The target was a CARD domain-containing protein from Gadus morhua.

Target sequence: LADLELRRVRCEFVKTVKISVIRGLLDDLLEQKVFSTEDKDSVMENERSRKDRARCLIDMVIGKGEKASRIMIASMKKKYYDLCSTLGLISSPAGVGELLP

Starting minibinder sequence: NKLKLSEKQVIYYLYRYLGSNPYFKIYIKDGKVYIIEQEDGKNYYFSQSYKKVADFLIEEIKKQQ

In silico complex, binder last:
């Protein structure tokens, strides 16, 4: 469940993502037709801080559903590998390794 | 397909999956799992089909075996 996976990493994403990554993700999501021009403009124009822009971006993708969330994760893995490593998206989710049977 | 989780187990494994930061509150109602994330004095709401979440958690547990 890609939308649940984004929910898991949401807090760290907001804390760590750089504005250049936010802009790059907005361009990718627009190209993949996950975001409209209005969606991209909402992230950049309606929010002022880096953290608020990050919140707006990830919450909008989660709200669009699992397919949209999967596209975002795939884009991040392709273009922003170090960020994905920091968030725990590269290897099997480490937090899942402590699930009890 | 034999592995099944009770509602209590689903909630427990979800807390483990999501972690303790930010704060989460999880409950199940009418076939849905509701997750409330509390961050900086605000609540962020997420909901998903109970069956989808339970199936996802079962698959995650199987990966560890």
């Amino acid at each position: 469940l890609a939308d649940l996976e984004l929910r898991r990493v949401r807090c760290e994403f907001v804390k760590t993502v750089k504005i250049s990554v936010i802009r790059g993700l907005l361009d990718d999501l627009l190209e993949q037709k996950v975001f409209s021009t209005e969606d991209k403009d909402s992230v950049m124009e309606n929010e002022r801080s880096r953290k608020d822009r990050a919140r707006c971006l990830i919450d909008m993708v989660i709200g669009k559903g699992e397919k949209a969330s999967r596209i975002m994760i795939a884009s991040m893995k392709k273009k922003y590998y170090d960020l994905c490593s920091t968030l725990g998206l590269i290897s099997s989710p480490a937090g899942v390794g402590e699930l009890l049977p | 397909n034999k592995l099944k989780l009770s509602e209590k187990q689903v909630i427990y494994y979800l807390y483990r999956y999501l972690g303790s930061n930010p704060y989460f509150k999880i409950y199940i109602k009418d076939g849905k799992v509701y997750i409330i994330e509390q961050e900086d004095g605000k609540n962020y709401y997420f909901s998903q089909s109970y069956k989808k979440v339970a199936d996802f958690l079962i698959e995650e547990i199987k990966k560890q075996q």

All structures and binding outcomes here were computed predictions, not measurements.

Trial 1 introduced N21Y, D40A and Y45D. In the binder's loops, Asp40 formed a salt bridge with target Arg55 and Asn21 grazed target Lys15, while Tyr45 on strand 3 grazed target Arg7. The mutations were predicted to strongly disfavor complex formation, and the starting design remained the running best. No reliable pose emerged. Losing the salt bridge may have mattered, but its effect could not be separated from the other changes.

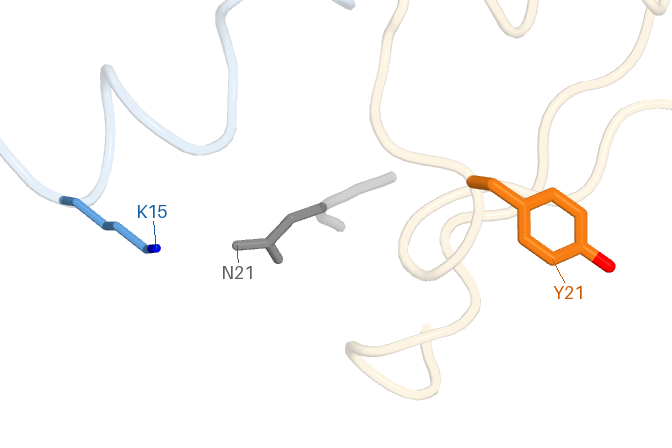
N21Y near target Lys15, overlaid on the earlier pose, with the old side chain gray, the new one orange and the target blue. The close-ups each come from a single predicted structure, whose polar contacts are dashed; the description keeps to bonds found in a majority of the models.

Trial 2 combined E37G, E39H and Q48E. On binder strand 2, Glu37 formed salt bridges with target Arg7 and Arg10, and Glu39 with target Arg10 and Arg55. Gln48 on strand 3 hydrogen-bonded to target Asp3. The computed call was far worse, with no dependable placement of the binder. Removing carboxylates beside arginines while adding one beside an aspartate plausibly spoiled the charge match.

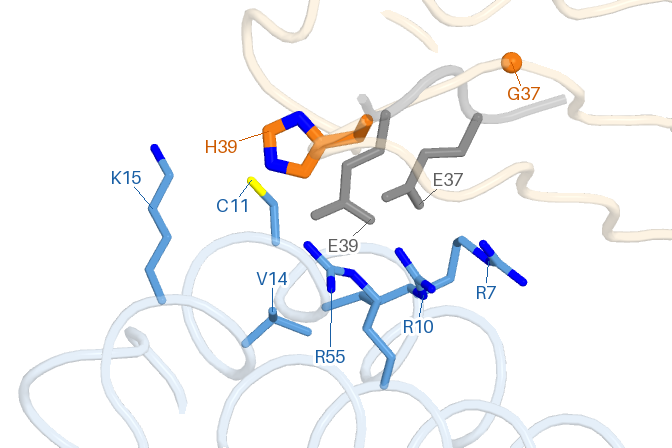
E39H and E37G overlaid on the earlier pose, near target Arg7, Arg10 and Arg55.

Trial 3 made E39W alone, replacing the binder glutamate that paired with target Arg10 and Arg55. The change greatly hurt predicted binding and left the pose uncertain. The bulky indole may have fitted poorly among the arginines, so the result did not establish that the charge itself was needed.

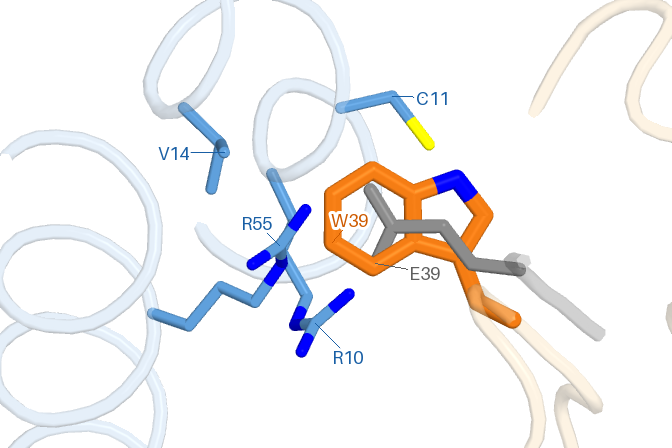
E39W beside target Arg10, Cys11, Val14 and Arg55.

Trial 4 tested E39A, Q48T and F56H. Binder Glu39 paired with target Arg10 and Arg55, Gln48 bonded to target Asp3, and Phe56 on helix 2 rested against target Leu1 and Leu4. Modelling suggested much poorer binding and gave no trustworthy pose. Placing a polar histidine against leucines was one possible cause.

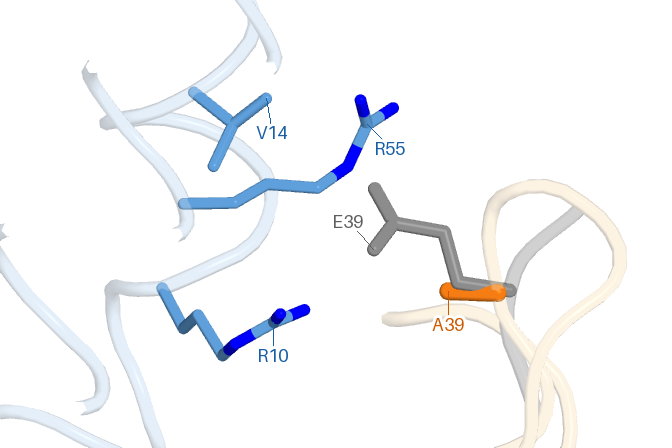
E39A overlaid on the earlier pose, near target Arg10, Val14 and Arg55.

Trial 5 made E37N, Y44D and F46Y. Binder Glu37 paired with target Arg7 and Arg10. On strand 3, Tyr44 lay against target Arg10, and Phe46 against target Asp3, Leu4, Arg7 and Ile62. The set was expected to disfavor complex formation. Its contacts could not be assigned, though giving up both a charge and an aromatic ring around target Arg10 may have contributed.

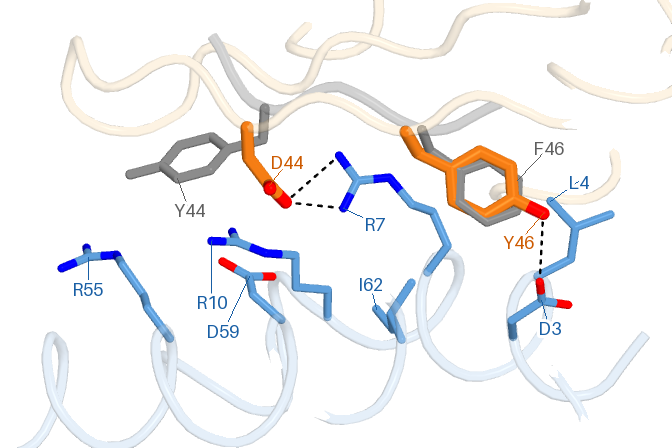
F46Y and Y44D among target Arg7, Arg10, Asp59 and Ile62.

Trial 6 paired Y44F with K52A. Binder Tyr44 touched target Arg10, and Lys52 on helix 2 touched target Leu1. The prediction came out worse, without a settled pose. Either the tyrosine hydroxyl or the long lysine side chain might have been useful, but the trial did not distinguish them.

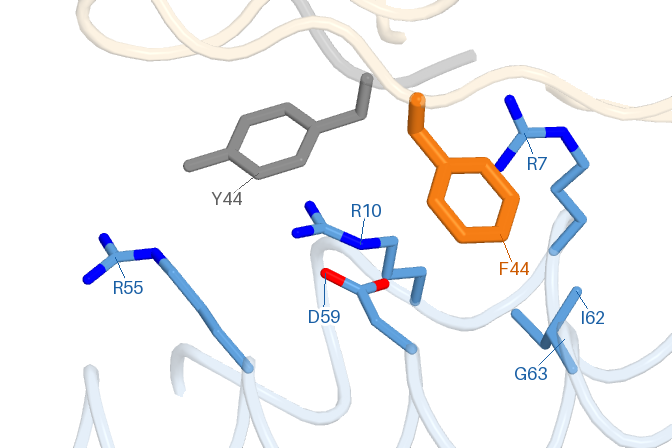
Y44F near target Arg10, Arg55 and Asp59.

Trial 7 made only E37I, at the binder glutamate that bridged target Arg7 and Arg10. The change hurt modelled binding. Ile37 still touched target Arg7 but could form no salt bridge. Binder Tyr44 lost target Arg10, and binder Arg16 lost its hydrogen bond to the backbone of target Glu98. New contacts from binder Leu18, Asn21 and Ile61 to target Arg7, Arg8 and Leu100, respectively, apparently did not compensate. The arginines seemed to prefer a carboxylate here to a hydrocarbon.

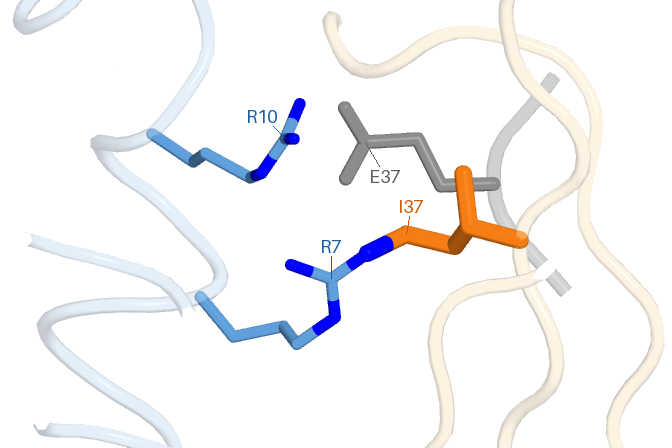
E37I beside target Arg7 and Arg10.

Trial 8 applied E37D and E39Q to the binder glutamates facing target Arg7, Arg10 and Arg55. The calculation suggested poorer binding, and the pose was unresolved. Aspartate kept the charge with less reach, whereas glutamine kept the reach without the charge. A shortened side chain at position 37 was a possible cause, though it was not tested alone.

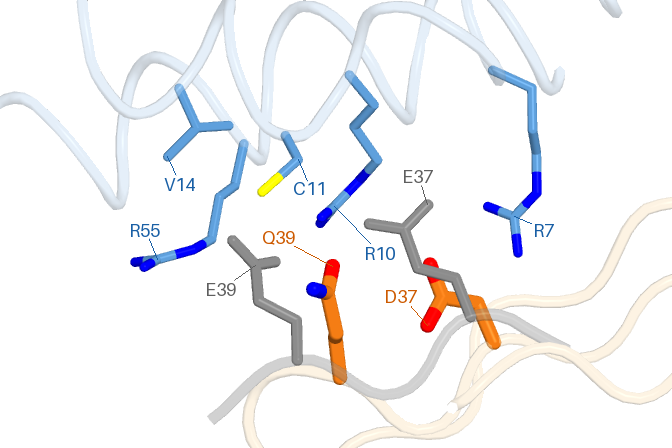
E37D and E39Q facing target Arg7, Arg10 and Arg55.

Trial 9 introduced E60G in binder helix 2, where Glu60 leaned on target Val96. The mutation was predicted to leave complex formation about unaffected and was not retained. Gly60 only brushed target Val96 and Leu99, and target Leu99 traded its contacts with binder Tyr13 and Ile61 for binder Tyr17. The glutamate therefore appeared to contribute little.

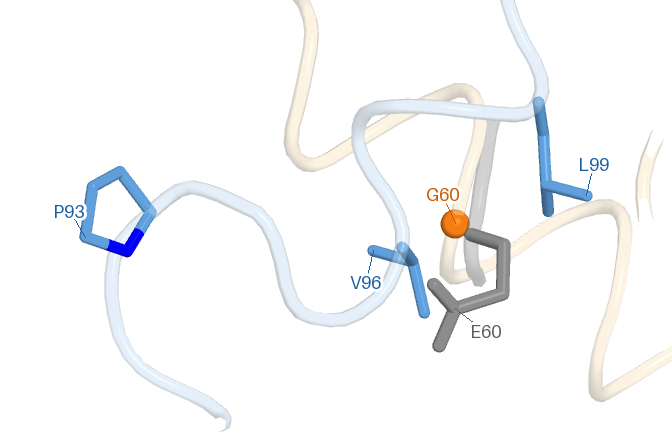
E60G near target Pro93, Val96 and Leu99.

Trial 10 made Q48F on binder strand 3, where Gln48 hydrogen-bonded to target Asp3. The computed call was better, and this variant became the running best. Phe48 settled against target Asp3, Leu4, Arg7 and Ile62, taking over Asp3 and Leu4 from binder Phe46. Binder Leu18, Phe24 and Ile35 also gained contact with target Arg7. Covering the nonpolar side chains and the arginine's aliphatic stem with a ring was probably worth more than the hydrogen bond.

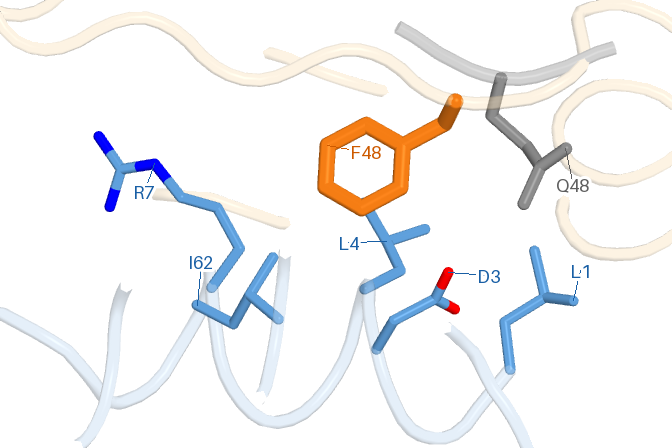
Q48F among target Asp3, Leu4, Arg7 and Ile62.

Trial 11 added L18V and D40E to the Q48F design. Leu18 on binder helix 1 contacted target Arg7 and Arg8, and binder Asp40 paired with target Arg55. The changes badly hurt predicted binding, leaving no credible pose. Both preserved chemical character, so side-chain length or shape probably mattered at one or both sites.

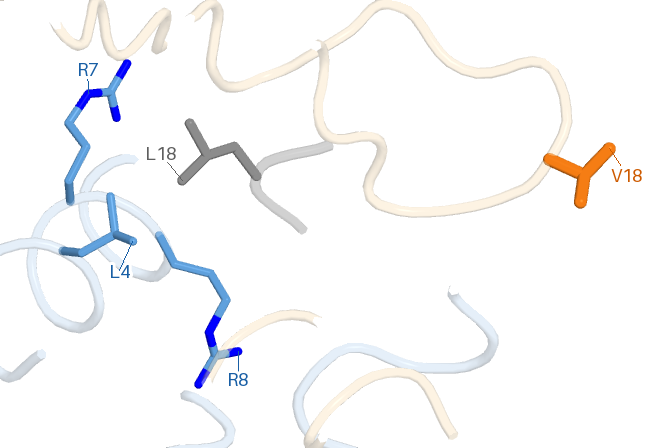
L18V overlaid on the earlier pose, near target Leu4, Arg7 and Arg8.

Trial 12 combined L14F, Y17N and I61K. On binder helix 1, Leu14 touched target Leu4, while Tyr17 lay against target Leu4, Arg8 and Val96 and hydrogen-bonded to that arginine. Ile61 on binder helix 2 met target Leu99 and Leu100. Modelling suggested far poorer binding and could not place the binder reliably. Crowding, loss of a ring and a charge beside leucines could each have disrupted nonpolar packing.

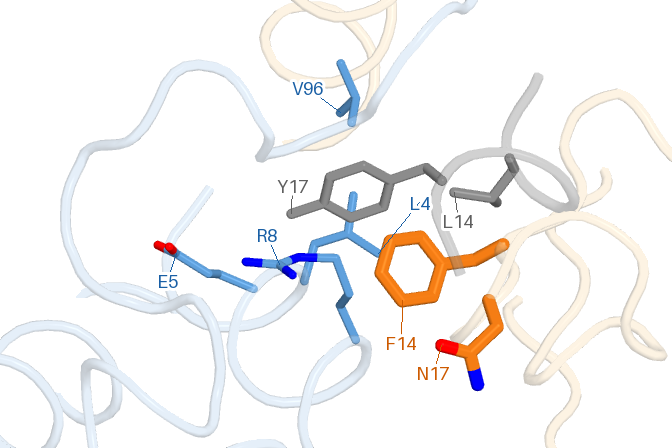
L14F and Y17N overlaid on the earlier pose, near target Leu4, Arg8 and Val96.

Trial 13 tested N21S, E39D and Q64N. Binder Asn21 had no persistent contact, and Glu39 paired with target Arg10 and Arg55. Gln64 on binder helix 2 bonded to the backbone of target Gly97 and Leu100 and touched target Leu99 and Leu100. The set was expected to leave complex formation roughly unchanged and was not kept. Asp39 preserved the salt bridges, Ser21 stayed unengaged, and Asn64 retained only its packing with target Leu100. Binder Glu37 gained packing with target Arg7, while Ile61 lost target Leu99. These shorter polar residues seemed tolerable together.

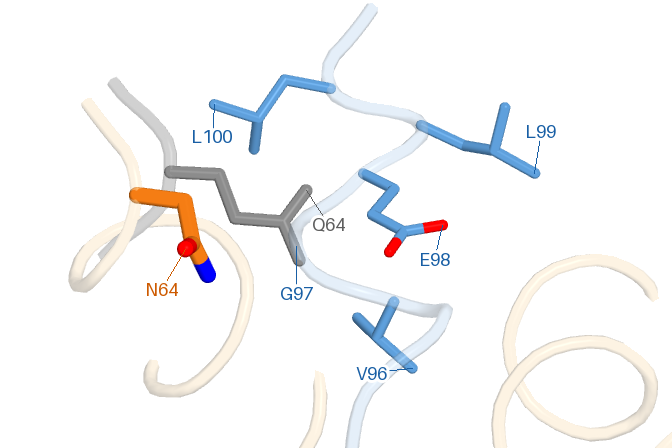
Q64N beside the target segment from Val96 to Leu100.

Trial 14 made Y44F, F56I and E60Q. Binder Tyr44 contacted target Arg10 and Arg55, Phe56 covered target Leu1 and Leu4, and Glu60 touched target Val96. The prediction was far worse, with no dependable pose. Since position 60 had tolerated glycine, the missing hydroxyl at 44 or ring at 56 seemed the likelier cause.

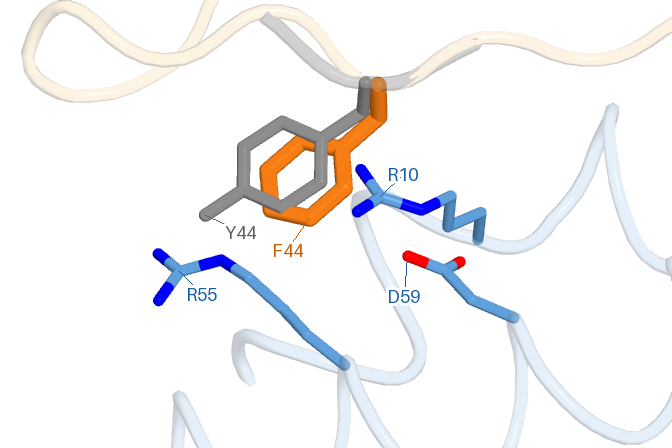
Y44F overlaid on the earlier pose, near target Arg10, Arg55 and Asp59.

Trial 15 paired F48W with F56L. Binder Phe48 sat against target Asp3, Leu4, Arg7 and Ile62, and Phe56 against target Leu1 and Leu4. The changes severely hurt modelled binding, and the new contacts were uncertain. Enlarging one side chain and shrinking the other may have upset the fit around target Leu4.

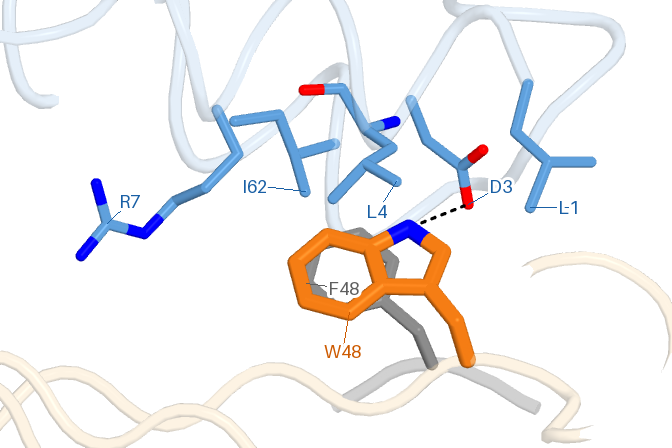
F48W among target Asp3, Leu4, Arg7 and Ile62.

Trial 16 introduced F24I, S47T and K52D. Phe24 on binder strand 1 touched target Arg7, Ser47 on strand 3 had no lasting contact, and Lys52 touched target Leu1 and formed a salt bridge with target Glu66. The calculation suggested better binding, and all three joined Q48F in the running best. Ile24 only skimmed target Arg7, Thr47 remained unengaged, and Asp52 kept target Leu1 without the salt bridge. These contacts did not explain the gain.

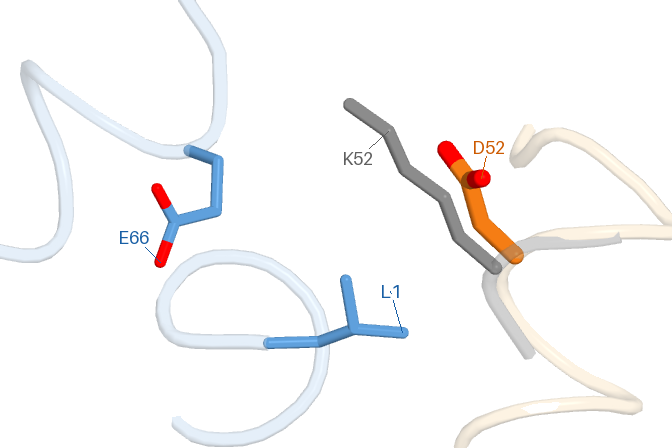
K52D near target Leu1 and Glu66.

Trial 17 placed F56L, E60W and Q64N in binder helix 2. Phe56 covered target Leu1 and Leu4, and Glu60 grazed target Val96 and Leu99. Gln64 bonded to the backbone of target Val96 and Leu100 and touched target Gly97 and Leu100. The set was predicted to strongly disfavor complex formation and was dropped. Leu56 kept its partners, but Trp60 and Asn64 made no steady contact, and binder Arg16 and Ile61 lost target Glu98 and Leu99, respectively. A looser hold on the target's C-terminal tail was a likely explanation.

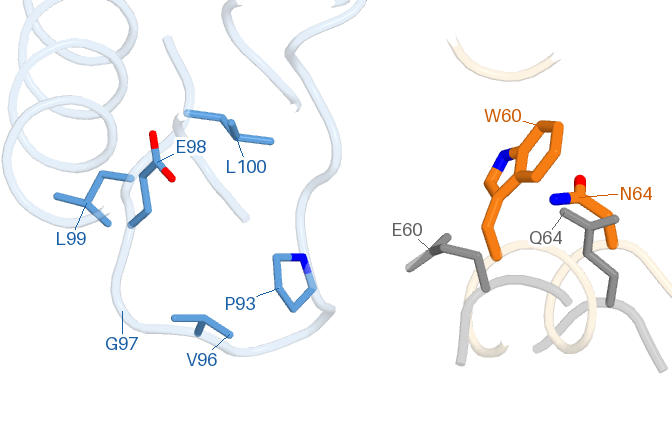
Q64N and E60W near target Val96, Gly97, Glu98, Leu99 and Leu100.

Trial 18 combined Y13N and E39N. Tyr13 on binder helix 1 rested on target Leu99, and binder Glu39 paired with target Arg10 and Arg55. The computed call was better, and both mutations were kept. Asn13 still touched target Leu99 and added a hydrogen bond to the backbone of target Leu100, whereas Asn39 merely brushed target Arg55. Binder Leu5 and Ile61 gained target Pro101, and binder Tyr12 gained target Leu100. Binder Ile35 lost target Arg7, and Gln64 lost target Gly97 and its bond to target Leu100. The rearranged grip on the tail may have outweighed the lost salt bridges, although neither mutation was isolated.

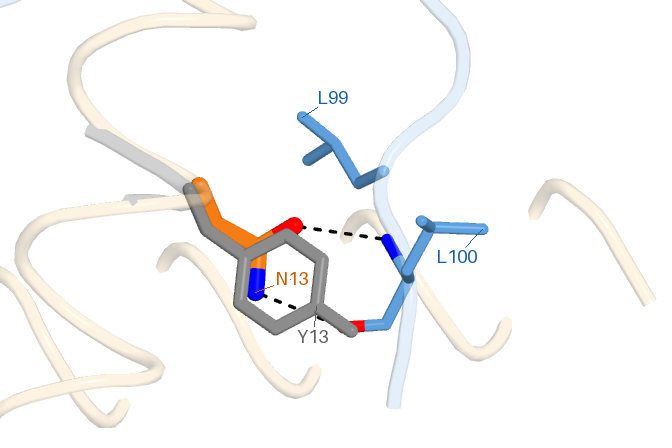
Y13N beside target Leu99 and Leu100.

The overall best design carried Y13N, F24I, E39N, S47T, Q48F and K52D. It had a confidently modelled interface and was predicted to bind far better than the start.

Final sequence: NKLKLSEKQVIYNLYRYLGSNPYIKIYIKDGKVYIIEQNDGKNYYFTFSYKDVADFLIEEIKKQQ

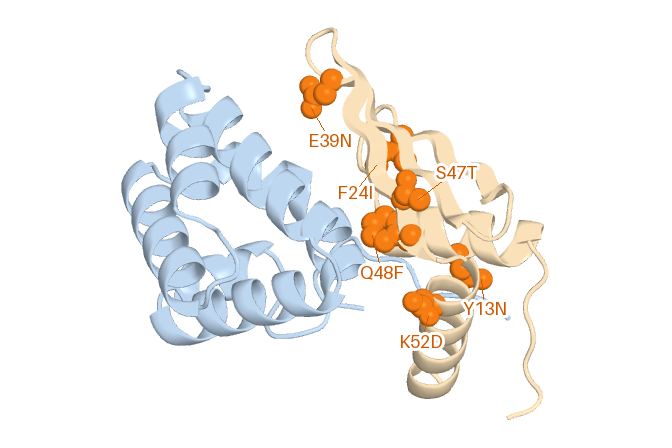
The final complex, with the target pale blue, the binder pale orange and the side chains that differed from the start as orange spheres.

The predictions favored a closely fitted nonpolar surface around target Leu4, supplied by binder Leu14, Tyr17, Phe48, Val53 and Phe56, with binder Leu18 and Phe46 extending it over target Arg7. Phenylalanine at position 48 was the only gain traced to a single mutation. Against target Arg7, Arg10 and Arg55, they favored acidic side chains at binder Glu37 and Asp40, with Tyr44 alongside. Binder position 39 accepted aspartate or asparagine in combination with other mutations. Along the target's tail, from Gly97 to Pro101, they favored backbone hydrogen bonds from binder Asn13, Arg16 and Gln64, together with packing from binder Leu5, Tyr12 and Ile61.

The clearest things to avoid in the binder were a hydrophobic isoleucine at 37 and a bulky tryptophan at 39. Every variant that altered Leu14, Tyr17, Leu18, Asp40, Tyr44, Phe46, Phe56 or Ile61 also lost predicted binding. Those mutations always came with others, so the predictions supported keeping these residues without showing that each was essential.